# Mutating a minibinder against a YchJ family protein

The target is a YchJ family metal-binding protein from an unclassified Thiomicrorhabdus.

Target sequence: MIDEQECDCGSGKSFTECCGPILAGKKVAESAEALMRSRYCAFKRKNESYLLASWANETRPESIEFTPDLEWVKLQINGRKMGRKKDSEGWVTFVAHYRMGQSGLTGYLHEKSYFRKEADGLWRYVDGEVKSS

Starting binder: DDKIEKFIRKELKKFKEKKNPTPRESHLFIMRVLDIVDAYLAKEIKKHDHHHHHHHHEDEEYIFRKLQKYKKILQKELKEYMKNR

This is the structural model for those sequences.
């Protein structure tokens, strides 16, 4: 059962026209922003294999502890520095909003994420800097 | 409340054992602790509901206020720890 509504990443495209093919391995993310959007969808879907595969080796965790109660509800891209197809590195600044599943308490992660195009030509997440709340 | 406070103290102790924690790690730590407490409180309320009467608005409001309290405590503790380390 596929949700044909807007992609959760907030691009305005349907999931099948945005992050879906990237998560399925049918298309590669061609920019840091595309990778960032796909990783947001992967977090929301608790797709560990995609998240680990798209993580740079030197910073990759052994596993991902997903939060069973917390829900990611909205992604906003606030800025970009480099990260285009021709670039070898890039930064994406975003706010990812979440809500606690029982209480409804909201919060957000405001992060400037660093991405690098690795030797195999694929963009990978390296690390991020949390900006003040 | 005693059990939650013991949990928070234990988790704070573990976090403070990290070498040079970053603001990002501090933020993610708070997020994870609150997520666990949120789920725990919902479970405990269901255990003590003798009428099986679920007023989601009332339960949500109670848990919300508790989480706000613990969020402030965690933020204050980690802000002071990160400043003084």

All structures and binding effects here are computed estimates, untested by experiment.

## Step 1: F64L

Problem: Binder F64, in helix 3, rests against target L105. Assess whether F64L damages predicted binding.

Solution: It does; binding suffers in the model, so the starting design remains the reference. Leucine touches target S103 and L105, while two hydrogen bonds to the target backbone disappear elsewhere, possibly explaining the loss.

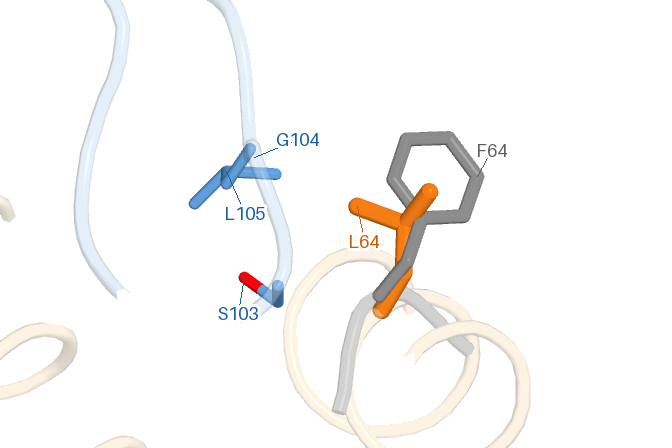
F64L beside target S103 and L105, with the old side chain gray, the new orange and target residues blue. Each close-up shows one of several predicted models, with close polar atoms joined by dashes; the description keeps to bonds found in a majority of the models.

## Step 2: P23S, H27Q, F64Q

Problem: In helix 2, binder P23 lacks steady contacts and H27 meets target Y108, L109 and V130; binder F64 touches target L105. Would P23S, H27Q and F64Q tighten or loosen the grip?

Solution: Tighten it, by prediction; this becomes the reference. The new residues hydrogen-bond to the target: S23 to the G128 and V130 backbone, Q27 to S132, and Q64 to the S103 backbone. Any of these may help.

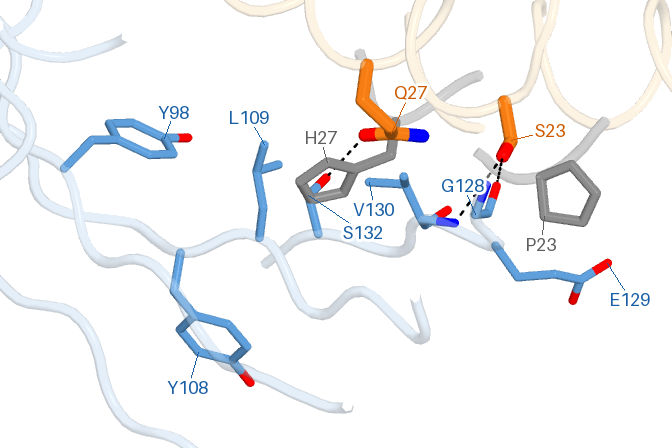
H27Q and P23S near target G128, V130 and S132.

## Step 3: D38E, Q64S, L67N

Problem: Binder D38 (helix 2) and Q64 hydrogen-bond to target S103, and binder L67 touches target L105. Were the binder to carry D38E, Q64S and L67N, how would it fare?

Solution: Likely far worse than the reference. Glutamate still bonds to target S103, but serine and asparagine hardly reach L105, suggesting that helix 3 loses its footing.

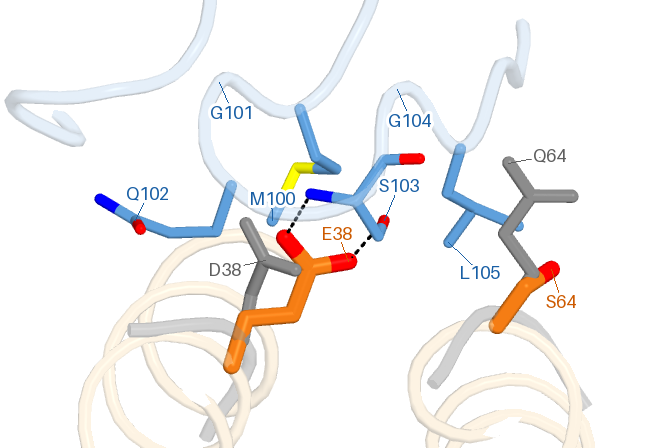
D38E and Q64S near target M100, S103 and L105.

## Step 4: E60Q

Problem: Binder E60, in helix 3, lies against target S103. Determine whether binding rises after E60Q.

Solution: No, predicted binding stays about flat, and E60 remains. Glutamine adds a hydrogen bond to the target Q102 backbone, perhaps merely replacing one with water.

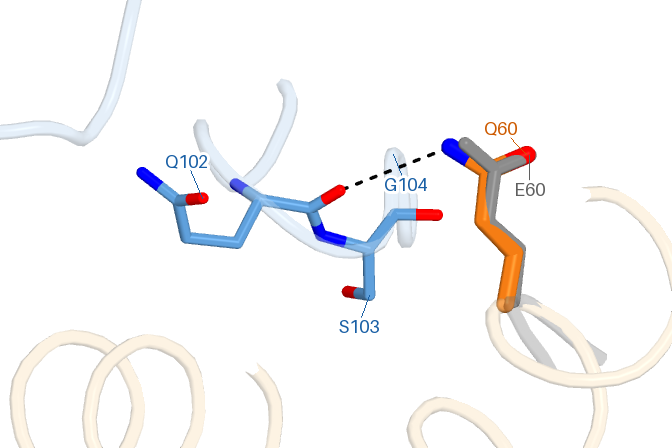
E60Q beside target Q102 and S103.

## Step 5: Q64N

Problem: Binder Q64 touches target L105 and bonds to the S103 backbone. If the reference acquires Q64N, which direction would binding move?

Solution: Downward, most likely. Asparagine keeps target L105 but loses S103. One carbon shorter, it apparently cannot carry its amide far enough.

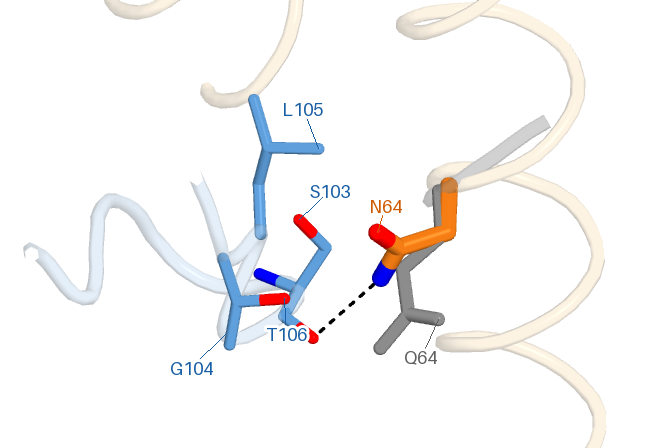
Q64N beside target S103 and L105.

## Step 6: L28F

Problem: Binder L28, in helix 2, only grazes target T67. For binding, is L28F an upgrade or a downgrade?

Solution: A large predicted upgrade, and the new reference. Phenylalanine settles against target F43, W72 and L109. Its broad ring probably fills a hydrophobic, partly aromatic patch that leucine leaves unused.

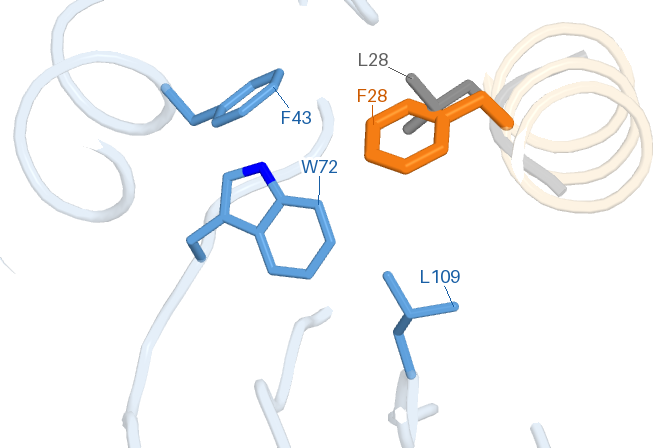
L28F with target F43, W72 and L109.

## Step 7: D35E, H55L, E60K

Problem: Binder D35 (helix 2) meets target T67 and D69, the binder's loop residue H55 has no steady partner, and its E60 touches target S103. Assess whether D35E, H55L and E60K damage binding.

Solution: They don't; predicted binding improves, and all three mutations join the reference. Glutamate reaches target M100, leucine meets Q102, and lysine stays on S103. The added packing may help, though no mutation can be credited alone.

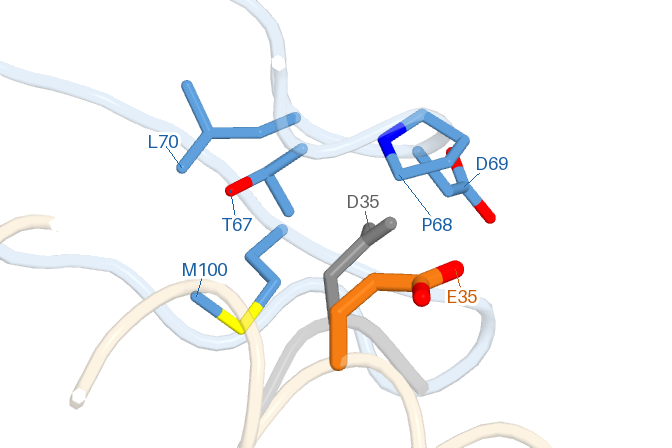
D35E near target T67, D69 and M100.

## Step 8: M31Y, A42Q, Q75H

Problem: Binder M31 (helix 2) nestles among target L70, W72, Y98 and L109; binder A42 and Q75 meet target Q102 and S133, respectively. Would M31Y, A42Q and Q75H tighten or loosen the grip?

Solution: Loosen it greatly, in the model. Tyrosine bonds to target S133, but both it and binder F28 lose target L109, suggesting crowding. Histidine also loses glutamine's backbone hydrogen bond.

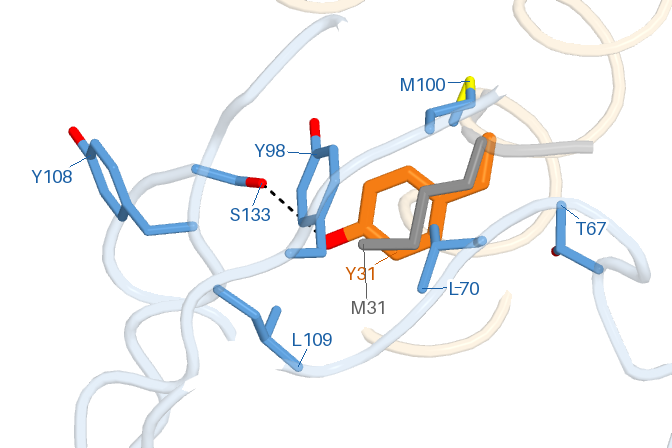
M31Y near target L70, Y98, L109 and S133.

## Step 9: R32Y, L34F, A39S

Problem: In helix 2, binder R32 forms a salt bridge with target E65, L34 touches target M100, and A39 brushes target Q102. How would a binder carrying R32Y, L34F and A39S fare?

Solution: Likely far worse than the reference. The salt bridge vanishes and all three new side chains merely skim the target, so lost charge pairing and packing may both contribute.

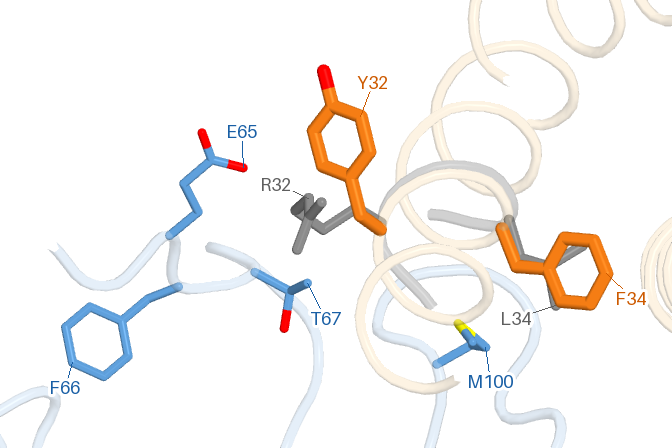
R32Y and L34F near target E65, T67 and M100.

## Step 10: S23I, R24Y, A42N

Problem: Binder S23 bonds to target V130, R24 pairs with target E111 and bonds to Y125, and binder A42 touches target Q102. Determine whether binding rises after S23I, R24Y and A42N.

Solution: No, predicted binding falls sharply. Tyrosine shifts to target F43, W55 and I64, isoleucine packs without serine's hydrogen bond, and asparagine keeps Q102. The new packing seemingly cannot replace the polar links.

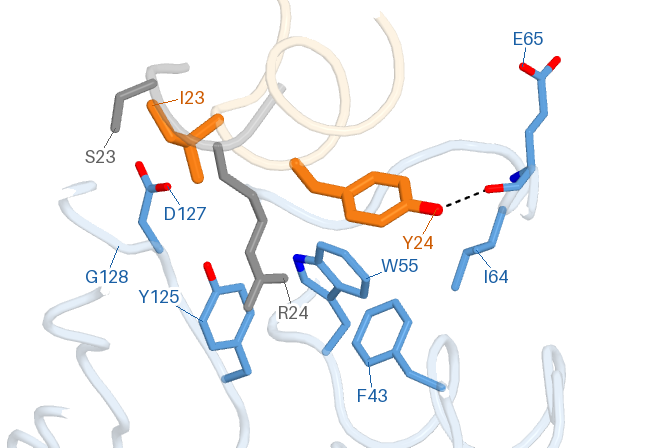
R24Y and S23I near target F43, W55 and G128.

## Step 11: R24K, L34I, I63M

Problem: Binder R24 holds target E111 and Y125, while binder L34 and I63 touch target M100 and S103, respectively. If the reference acquires R24K, L34I and I63M, where would binding move?

Solution: Far downward, most likely. Lysine keeps the salt bridge, and the other two keep their partners. However, hydrogen bonds to target Y125 and V130 disappear, hinting that charge alone is insufficient here.

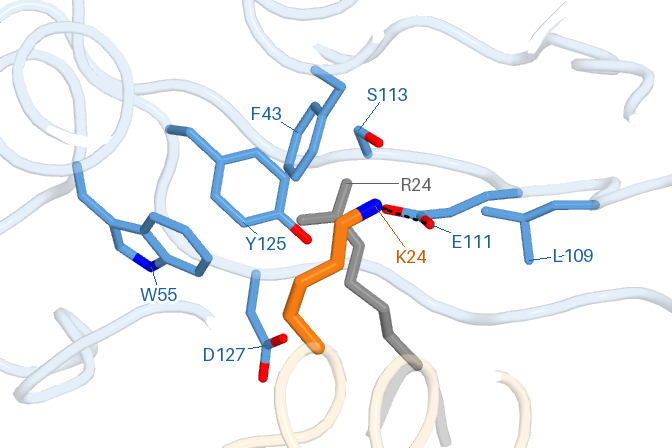
R24K near target W55, E111 and Y125.

## Step 12: E35Q, D38W, L55G

Problem: Binder E35 touches target T67, D69 and M100; binder D38 bonds to target Q102 and S103; binder L55 meets target Q102. Is the E35Q, D38W, L55G variant an upgrade or a downgrade?

Solution: A large predicted downgrade. The binder has no reliable placement, so its contacts are unknown. Tryptophan may be too bulky for the loop that aspartate holds.

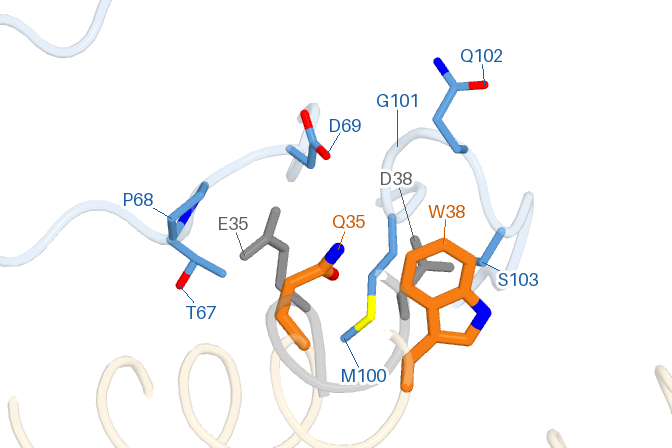
E35Q and D38W with target D69, M100 and S103.

## Step 13: R32M, I63F, K71E

Problem: Binder R32 pairs with target E65; in helix 3, I63 touches target S103 and K71 grazes target Y98, G107 and S133. Assess whether R32M, I63F and K71E damage binding.

Solution: They do; predicted binding suffers badly. Phenylalanine adds target Q102, glutamate hardly engages, and methionine touches target E65 without a salt bridge, which probably explains part of the loss.

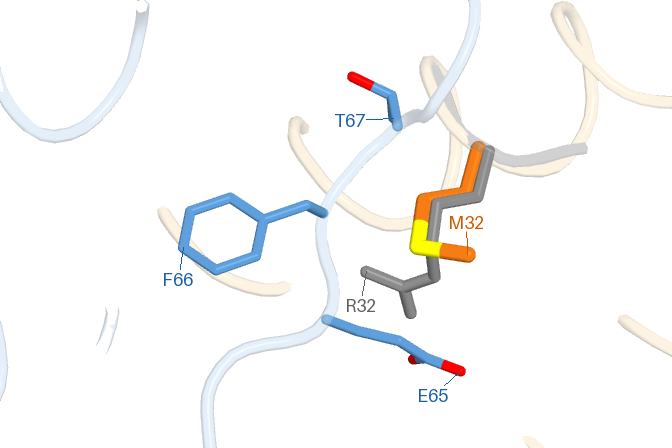
R32M beside target E65 and T67.

## Step 14: M31F, A42I, L67M

Problem: Binder M31 occupies the hydrophobic patch around target W72; binder A42 and L67 touch target Q102 and L105, respectively. Would M31F, A42I and L67M tighten or loosen the grip?

Solution: Loosen it, by prediction. Phenylalanine and the new methionine gain target M100, but the ring misses L109 and binder F28 loses target F43. A rigid ring at 31 may displace its neighbor.

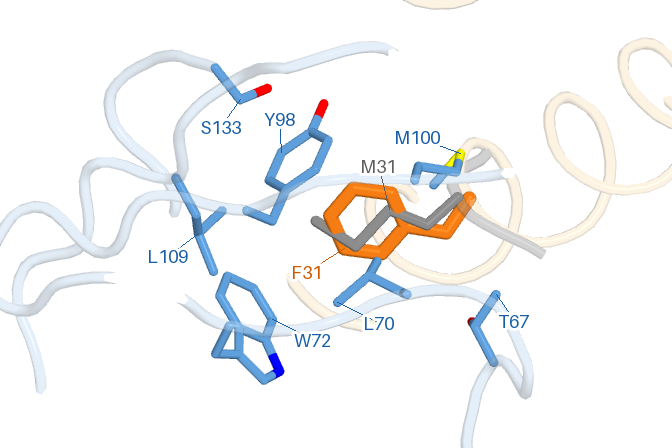
M31F near target W72, Y98, M100 and L109.

## Step 15: R32Y

Problem: Binder R32 touches target T67 and pairs with E65. How would the binder fare with R32Y alone?

Solution: Likely worse than the reference. Tyrosine keeps target T67 but loses E65, supporting a role for the salt bridge. The larger drop in step 9 suggests that L34F, A39S or both add harm.

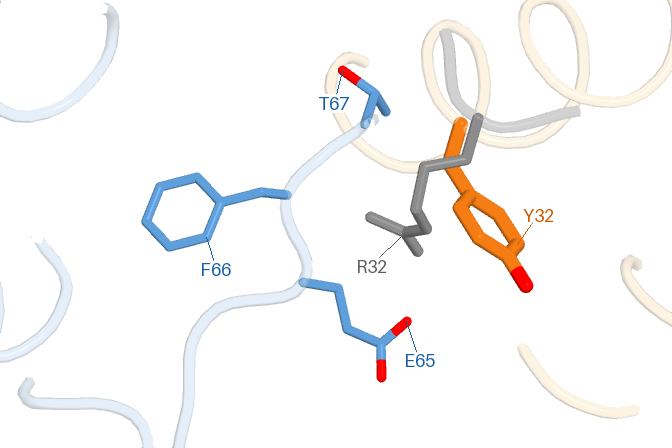
R32Y beside target E65 and T67.

## Step 16: S23D, D38N, Q64G

Problem: Binder S23 bonds to target V130, while binder D38 and Q64 bond to the target's S103 loop. Determine whether binding rises after S23D, D38N and Q64G.

Solution: No, modeled binding falls steeply. Asparagine retains a bond to target S103, but all three positions lose their hydrogen bonds to the target backbone, a plausible cause.

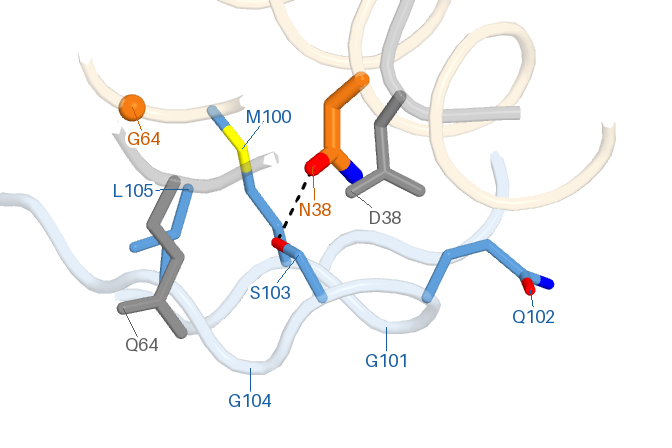
D38N and Q64G near target M100, S103 and L105.

## Step 17: M31K, E35A, D38Q

Problem: Binder M31, E35 and D38 engage the target around W72, D69 and S103, respectively. If the reference acquires M31K, E35A and D38Q, which direction would binding move?

Solution: Sharply downward, most likely. No dependable bound arrangement emerges to explain it, though burying lysine's charge among hydrophobic residues could be costly.

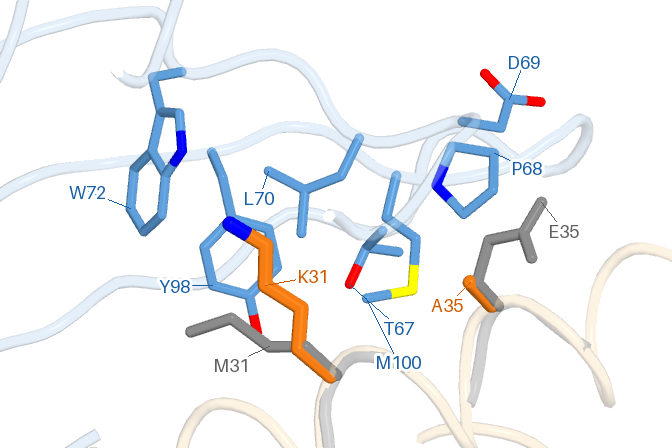
M31K and E35A, overlaid on the reference pose, near target D69, W72 and Y98.

## Step 18: S23F, R24A, Q27K

Problem: Binder S23, R24 and Q27 hydrogen-bond to target V130, Y125 and S133, respectively, and R24 pairs with target E111. Is the S23F, R24A, Q27K variant an upgrade or a downgrade?

Solution: A large predicted downgrade. Backbone-mediated bonds form with target D127 and H110, but the original links vanish and binder F28 loses target W72 and L109. These losses probably outweigh the gains.

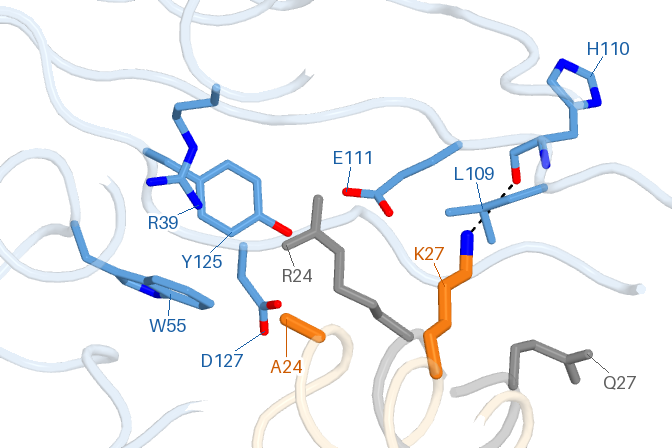
R24A and Q27K near target H110, E111, Y125 and D127.

## What this target wants

The best design carries P23S, H27Q, L28F, D35E, H55L, E60K and F64Q, and is predicted to bind far better than the start, with a confidently modeled interface.

Final binder: DDKIEKFIRKELKKFKEKKNPTSRESQFFIMRVLEIVDAYLAKEIKKHDHHHHHLHHEDKEYIQRKLQKYKKILQKELKEYMKNR

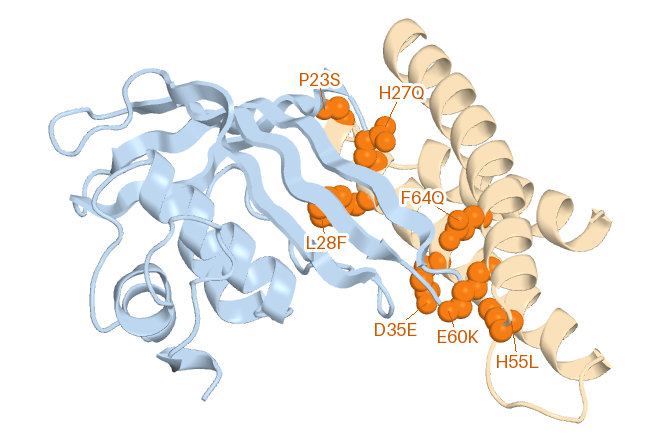
The final complex, with the target pale blue, the binder pale orange and mutated side chains as orange spheres.

The predictions favor a hydrophobic center on binder helix 2: an aromatic F28 against target F43, W72 and L109, the clearest single gain, beside a flexible M31. Around it, they favor arginines at 24 and 32 facing target E111 and E65, and hydrogen-bonding S23 and Q27 along the target's C-terminal stretch. The target's Q102–L105 loop appears to suit a short carboxylate at binder position 38 and glutamine's reach at 64, with binder L34, L55 and L67 packing nearby.

The predictions disfavor shortening binder Q64 or removing R32's charge. On the less certain evidence of combined mutations, they also disfavor rings or charge at 31 and replacing S23, R24 or D38, even with similar residues.